User: The target is a Cro/CI family transcriptional regulator from Comamonadaceae, possibly just one domain: MNALDIAIKNAGGVGKLAAAIGVGQPVVSNWRARGTTPDAVHCVAIERATSGVVTRQALRPEDWHLIWPELLAGAGAEAVTQEPAHG

The starting design is a 94-residue minibinder: NEEEEEEGGGEEESEADRRRRIRTRRRARRTLIGIKRLIKRVSPEAAQLLRNVKRVMKRHLRRLARTRSARVKRRLTEQLENYIDIYEAFKAEQ

Predicted structure:
């Protein structure tokens, strides 16, 4: 059982999770059916919608540390996510 | 409108809902004990999920003890059952 399945159970169904994170139900259904990992933005939304029961780290166990390295260090968080204002 | 429905303006907790609530509360307390044991046998990621479930279940149990609203009692009971199901699913995949 993966983190997305838990988020769906937590919300009470695919439709309820989709509504809570502001996407259409097919988006959530496709993640589950394909076994694909939600993108970073939706991982944060799922974490928020589950009140932190399902974290972004749980949703992306293979690469969360590359996307949100600040969650690794906690105390020494760098701006490892790109800073878009360098323009 | 919502307050009238929340007030349960003709809604009382049914005998079946009362028994469900009492049974679920007992199951939830056993689940909290089971989570403590299961955390030692699962991946760090699953352990963190189970710690989060435990935290929210404890909060729901406290709210369930305080509320007089039949609608809130039913909602909290259903949410606790969802968390129990999550735990059971992890345990079964052990």
């Amino acid at each position: 059982m993966n983190a997305l399945d838990i988020a769906i159970k937590n919300a009470g169904g695919v439709g309820k999770l989709a509504a809570a994170i502001g996407v259409g139900q097919p988006v959530v259904s496709n993640w589950r059916a394909r076994g694909t990992t939600p993108d970073a933005v939706h991982c944060v939304a799922i974490e928020r919608a589950t009140s932190g029961v399902v974290t972004r780290q749980a949703l992306r166990p293979e690469d969360w540390h590359l996307i949100w390295p600040e969650l690794l260090a906690g105390a020494g968080a760098e701006a490892v996510t790109q800073e878009p204002a360098h323009g | 409108n919502e307050e009238e429905e929340e007030e349960g303006g003709g809604e009382e907790e049914s005998e079946a809902d009362r028994r469900r609530r009492i049974r679920t509360r007992r199951r939830a307390r056993r689940t909290l004990i089971g989570i403590k044991r299961l955390i030692k046998r699962v991946s760090p990621e699953a352990a963190q999920l189970l710690r989060n479930v435990k935290r929210v279940m404890k909060r729901h149990l406290r709210r369930l003890a305080r509320t007089r609203s039949a609608r809130v009692k039913r909602r909290l009971t259903e949410q606790l059952e969802n968390y129990i199901d999550i735990y059971e699913a992890f345990k079964a995949e052990q």

How does it sit?

Model: All structures and binding effects here come from prediction, not laboratory tests. From the binder's second helix, L49 rests against target I6 and V54, V56 meets target V53, and N52 hydrogen-bonds to the backbone of target G52 and V53. From its third helix, I86 covers target I6 and K9, F90 meets target I6, and A89 and E93 lie against target M1, with E93 also bonding to its backbone.

User: Is the binder swap L49D a gain or a loss?

Model: A predicted loss. Leucine's contacts with target I6 and V54 give way to an uncertain placement of the binder, probably because a charge suits that greasy patch poorly.

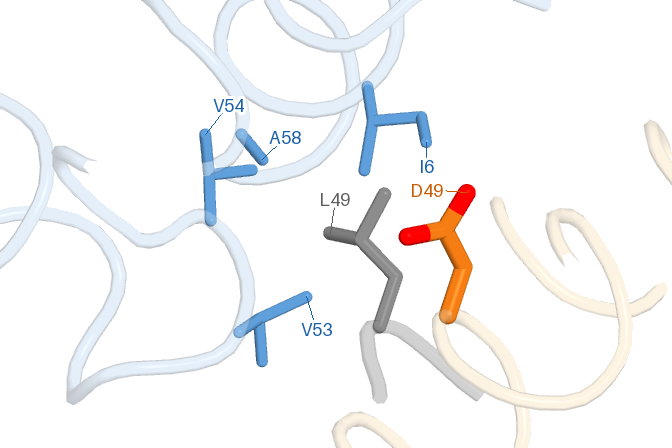
L49D near target I6, V53, V54 and A58, with the old side chain gray, the new one orange and target residues blue. Only one of the repeated predictions is pictured each time, with dashes for its possible hydrogen bonds; only those that persist from model to model count as bonds in the text.

User: Does N82Q/E93M raise, lower or preserve binding?

Model: It lowers predicted binding, leaving no reliable pose. N82 only grazes the target, while methionine cannot repeat a side-chain hydrogen bond from E93 to target M1. Either swap could be responsible.

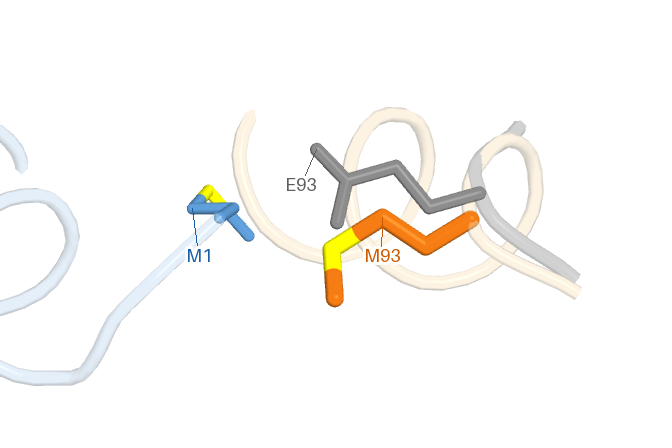
E93M beside target M1, overlaid on the earlier pose.

User: What's the verdict on L49F/E93M?

Model: Unfavorable: weaker modelled binding and uncertain docking. Phenylalanine may be too bulky for leucine's place against target I6 and V54, but E93M clouds that reading.

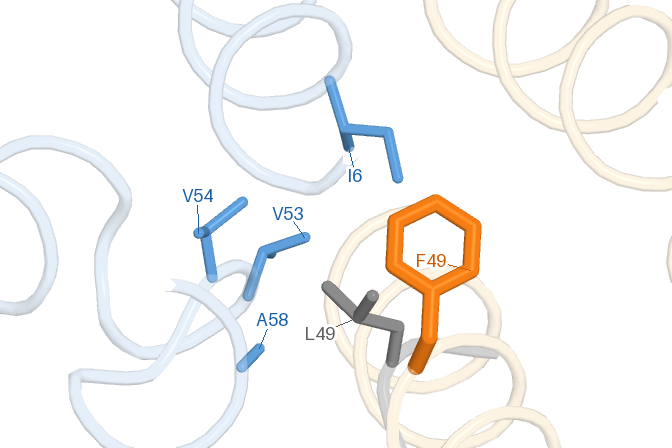
L49F near target I6, V53, V54 and A58, overlaid on the earlier pose.

User: If we make R55V/E93Q, do we lose affinity?

Model: No, predicted affinity holds about level. Glutamine keeps the backbone bond to target M1, suggesting that charge is unnecessary there. Valine gives up only a faint contact with target S51, and binder N82 picks up a bond to target N10's backbone. The starting design remains the working design.

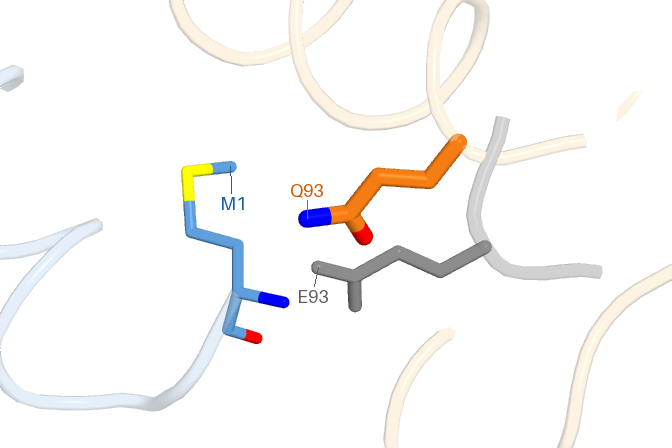
E93Q beside target M1.

User: Is D85S a gain or a loss?

Model: A predicted gain, so it enters the working design. Neither residue holds a steady target contact in this comparison, and binder N52 loses some packing against target G52, so the contacts don't explain it.

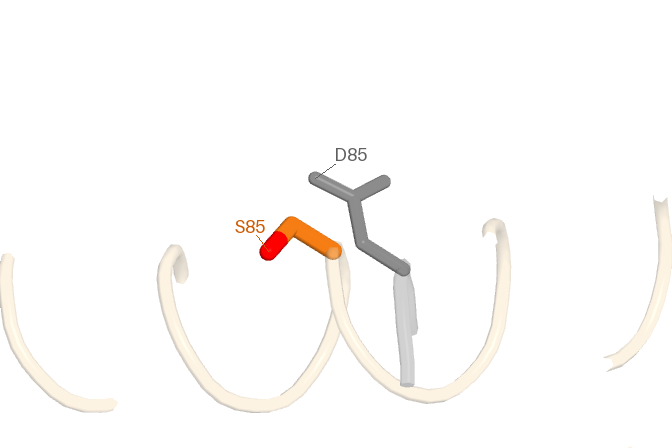
D85S, with no target residue close enough to draw.

User: What does I86F/F90Y do to binding?

Model: It sharply lowers predicted binding, with no dependable pose. I86 nestles against target I6, K9 and N10, and F90 against target M1 and I6. An added ring and hydroxyl may overcrowd that surface.

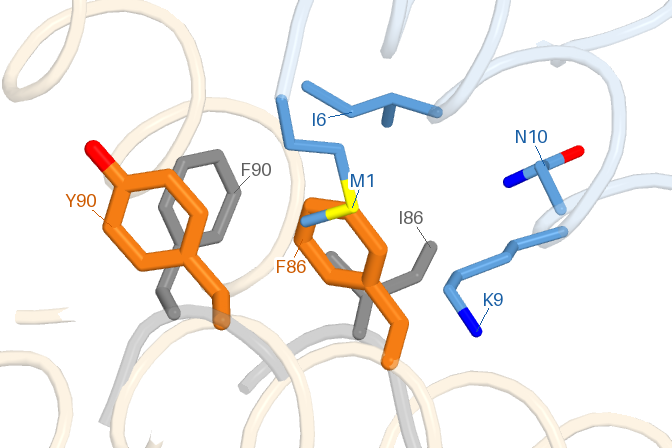
I86F/F90Y near target M1, I6, K9 and N10, overlaid on the earlier pose.

User: What's the verdict on A89K/F90Y?

Model: Unfavorable: much weaker computed binding, and the docking is unresolved. Lysine replaces a small residue touching target M1 and K9, and might repel K9. F90Y recurs, however, so neither swap is isolated.

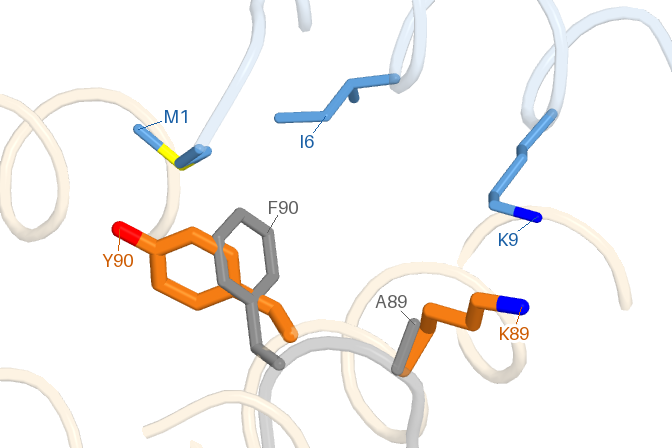
A89K/F90Y near target M1, I6 and K9.

User: Does G8A/L49I cost affinity?

Model: No, predicted affinity rises greatly, and both swaps join the working design. Isoleucine keeps the contact with target I6 but drops target V54, while loop position 8 has no steady contact either way. Isoleucine's shape may fit better, but the credit cannot be divided.

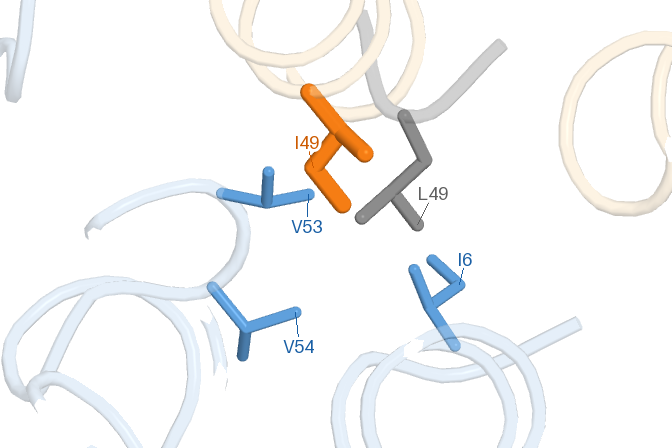
L49I near target I6, V53 and V54.

User: Is A89E a gain or a loss?

Model: A predicted loss. Glutamate still touches target M1 and trades alanine's packing against target K9 for a salt bridge. That pairing may not repay the cost of pulling charges away from water.

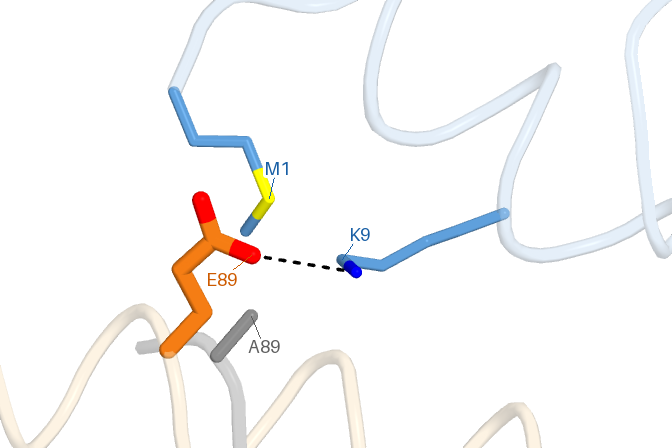
A89E beside target M1 and K9.

User: How does N52D/Y83A affect binding?

Model: It lowers modelled binding greatly, leaving the placement uncertain. Asparagine bonds to the backbone of target G52 and V53, and aspartate lacks its hydrogen-bond donor. Y83 only brushes target N10, S51 and V53, though its removal may also matter.

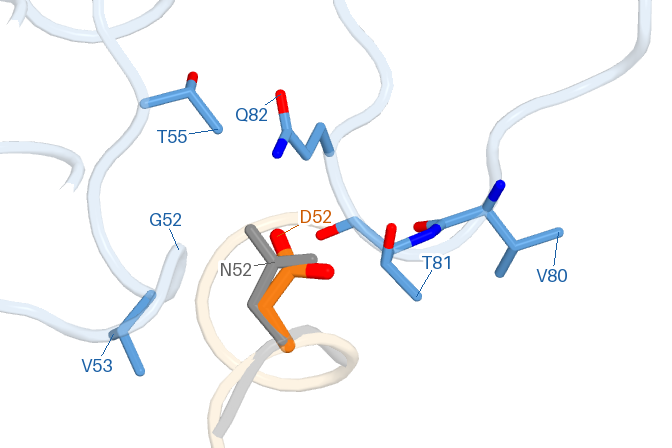
N52D near target G52, V53, T55, V80, T81 and Q82, overlaid on the earlier pose.

User: And the verdict on I86V/E93Q?

Model: Unfavorable: far weaker predicted binding. Valine still reaches target I6, K9 and N10, perhaps less snugly. Glutamine loses the backbone bond to target M1 this time, although it kept it earlier, so both swaps are suspects.

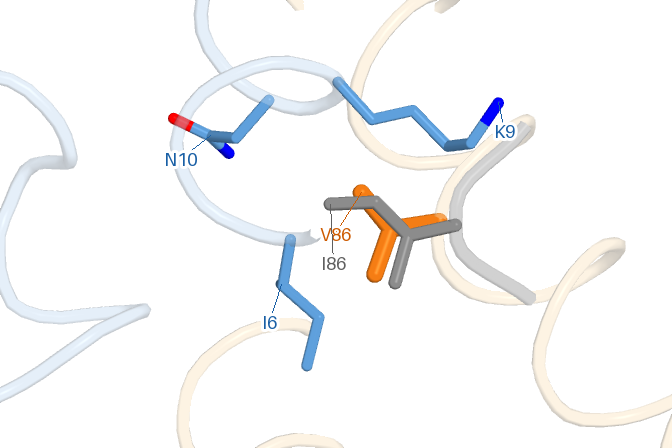
I86V against target I6, K9 and N10.

User: If we make N52D/V53Y, do we lose affinity?

Model: Yes, predicted affinity falls steeply, with no trustworthy pose. N52's donor disappears again, and a large ring replaces binder V53 where it meets the target's own V53. Both could disrupt the fit.

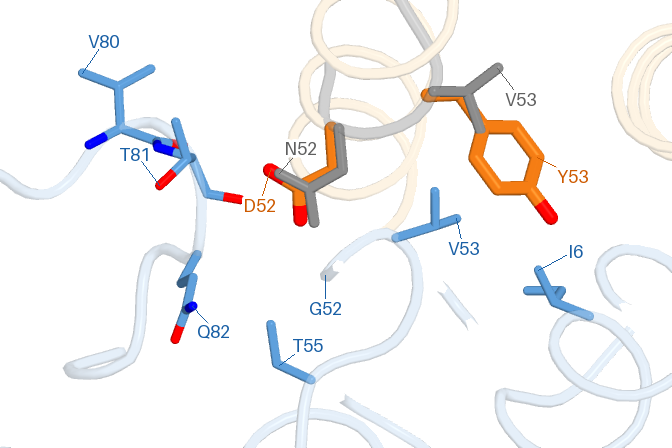
N52D/V53Y near target I6, G52, V53, T55, V80, T81 and Q82, overlaid on the earlier pose.

User: Is E7Q/Y83N a gain or a loss?

Model: A predicted gain, and the working design takes both. Tyrosine's glancing contacts become a hydrogen bond from N83 to target N10, and binder V56 now reaches target S51. Loop position 7 has no steady contact, so the new bond is a plausible but unisolated cause.

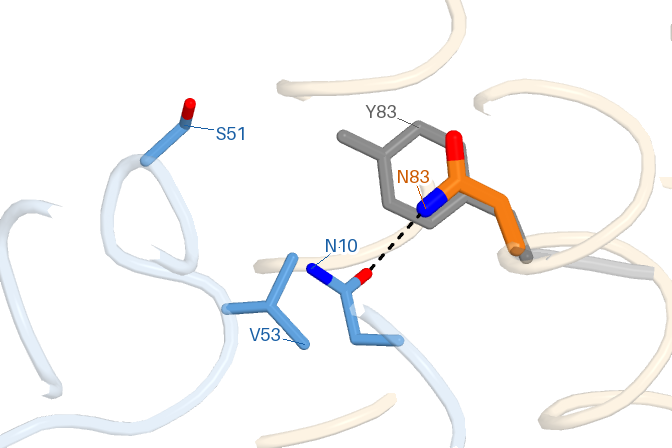
Y83N near target N10, S51 and V53.

User: Does N52R raise, lower or preserve binding?

Model: It lowers predicted binding. Arginine lies against target V53 and T55 but loses the backbone bonds to target G52 and V53. It can donate hydrogen bonds, so asparagine's short reach probably matters too.

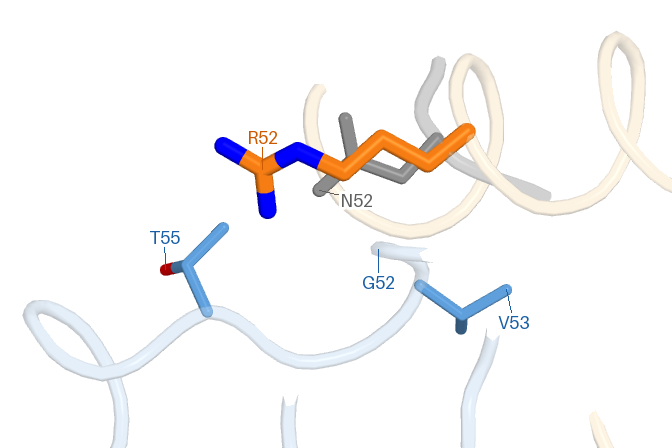
N52R near target G52, V53 and T55.

User: What's the verdict on S69N/A89E?

Model: Indifferent: no real predicted change, so neither is kept. Glutamate again replaces packing against target K9 with a salt bridge, and loop position 69 stays off the interface. The contacts don't clearly explain why this fares better than A89E alone.

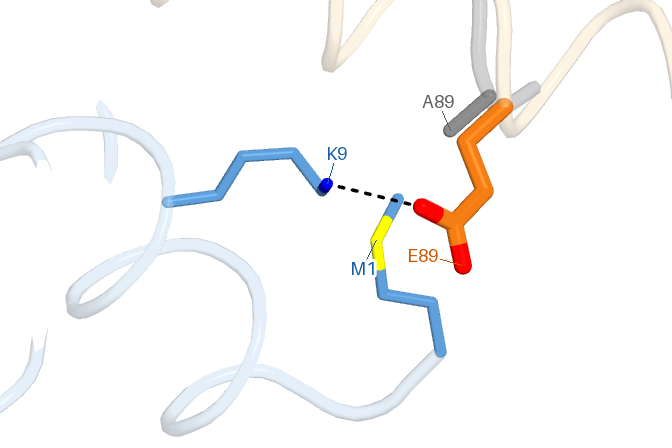
A89E beside target M1 and K9.

User: Do we lose affinity with S69N/F90M?

Model: No, computed affinity is roughly kept, and the working design stands. Methionine loses phenylalanine's contact with target I6 and only skims target M1, while binder E93 settles against M1 and position 69 remains uninvolved. The ring seems dispensable in this pairing.

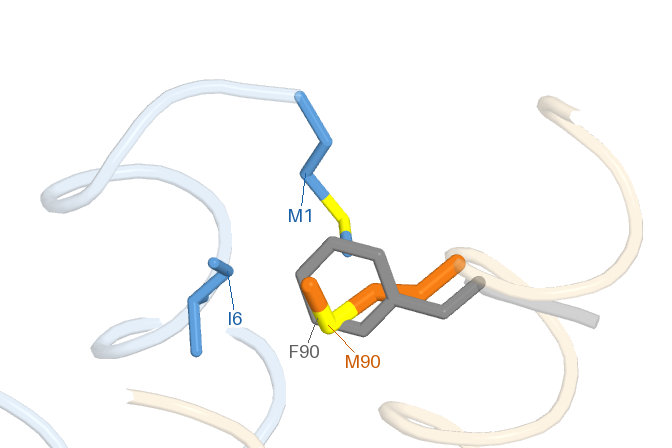
F90M near target M1 and I6.

User: Is N82R/F90D a gain or a loss?

Model: A large predicted loss, without a settled pose. Arginine replaces an asparagine bonded to target N10's backbone, and aspartate puts a charge where phenylalanine covers hydrophobic target M1 and I6. Either could hurt.

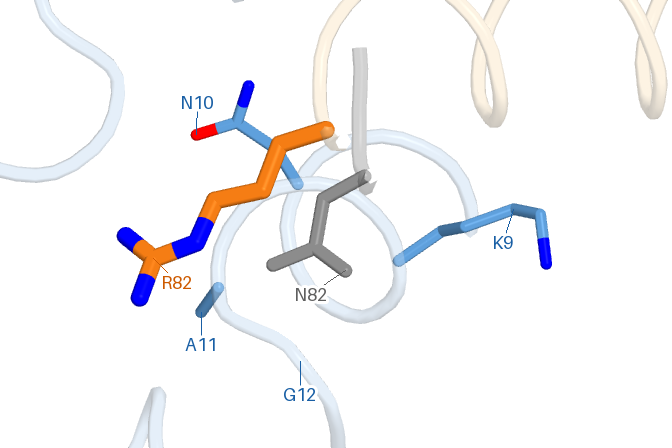
N82R near target K9, N10, A11 and G12.

User: What does V56S/I86Q do to binding?

Model: It lowers predicted binding sharply, and the docking becomes unreliable. V56 meets target S51 and V53, and I86 spans target I6, K9 and N10. Making both polar probably strips away hydrophobic packing.

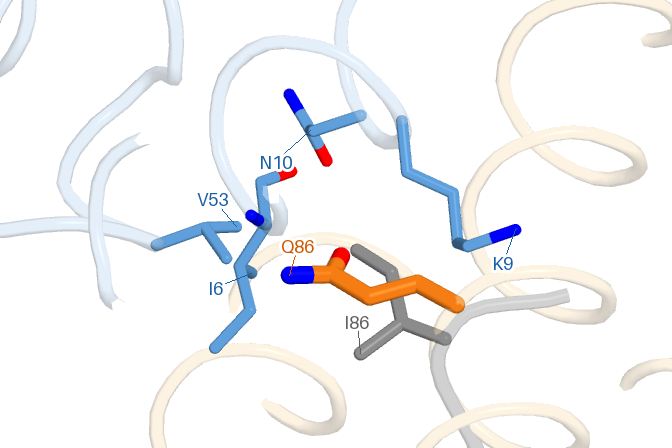
I86Q near target I6, K9, N10 and V53, overlaid on the earlier pose.

User: What's the verdict on N82H/E93L?

Model: Unfavorable: weaker modelled binding. Histidine keeps the bond to target N10's backbone and adds contact with target G12, while leucine loses E93's faint touch on target M1. These small shifts leave the drop unexplained.

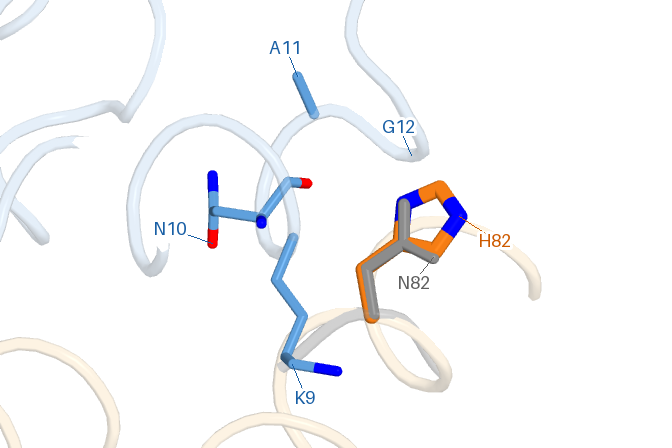
N82H near target K9, N10, A11 and G12.

User: Which design is best overall, and what does this target want?

Model: The working design, carrying E7Q/G8A/L49I/Y83N/D85S, has a confidently modelled interface and far better predicted binding than the start: NEEEEEQAGGEEESEADRRRRIRTRRRARRTLIGIKRLIKRVSPEAAQILRNVKRVMKRHLRRLARTRSARVKRRLTEQLENNISIYEAFKAEQ

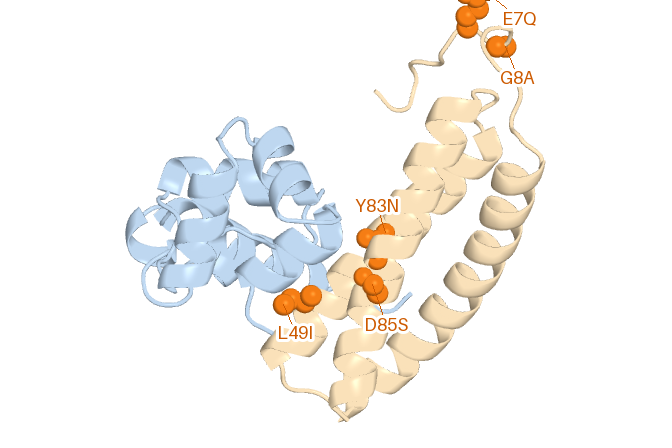
The final complex, with the target pale blue, the binder pale orange and side chains that differ from the start as orange spheres.

The predictions favor medium-sized hydrophobic side chains around target I6 and V53: isoleucine at binder positions 49 and 86, and valine at 53 and 56. Binder position 90, by target M1 and I6, suits phenylalanine and appears to tolerate methionine.

Around that patch they favor short, neutral polar residues: binder N52 for the backbone of target G52 and V53, and binder N82 and N83 for target N10. In the final model, binder R55 also bonds to target G52's backbone, and the small S85 and A89 rest against target K9.

They disfavor aspartate at binder position 49, arginine at 52, and glutamate at 89, whose salt bridge brings no predicted gain. With less certainty, since the swaps come in pairs, they also argue against aspartate at 52, larger, smaller or polar replacements at 86, and tyrosine or aspartate at 90.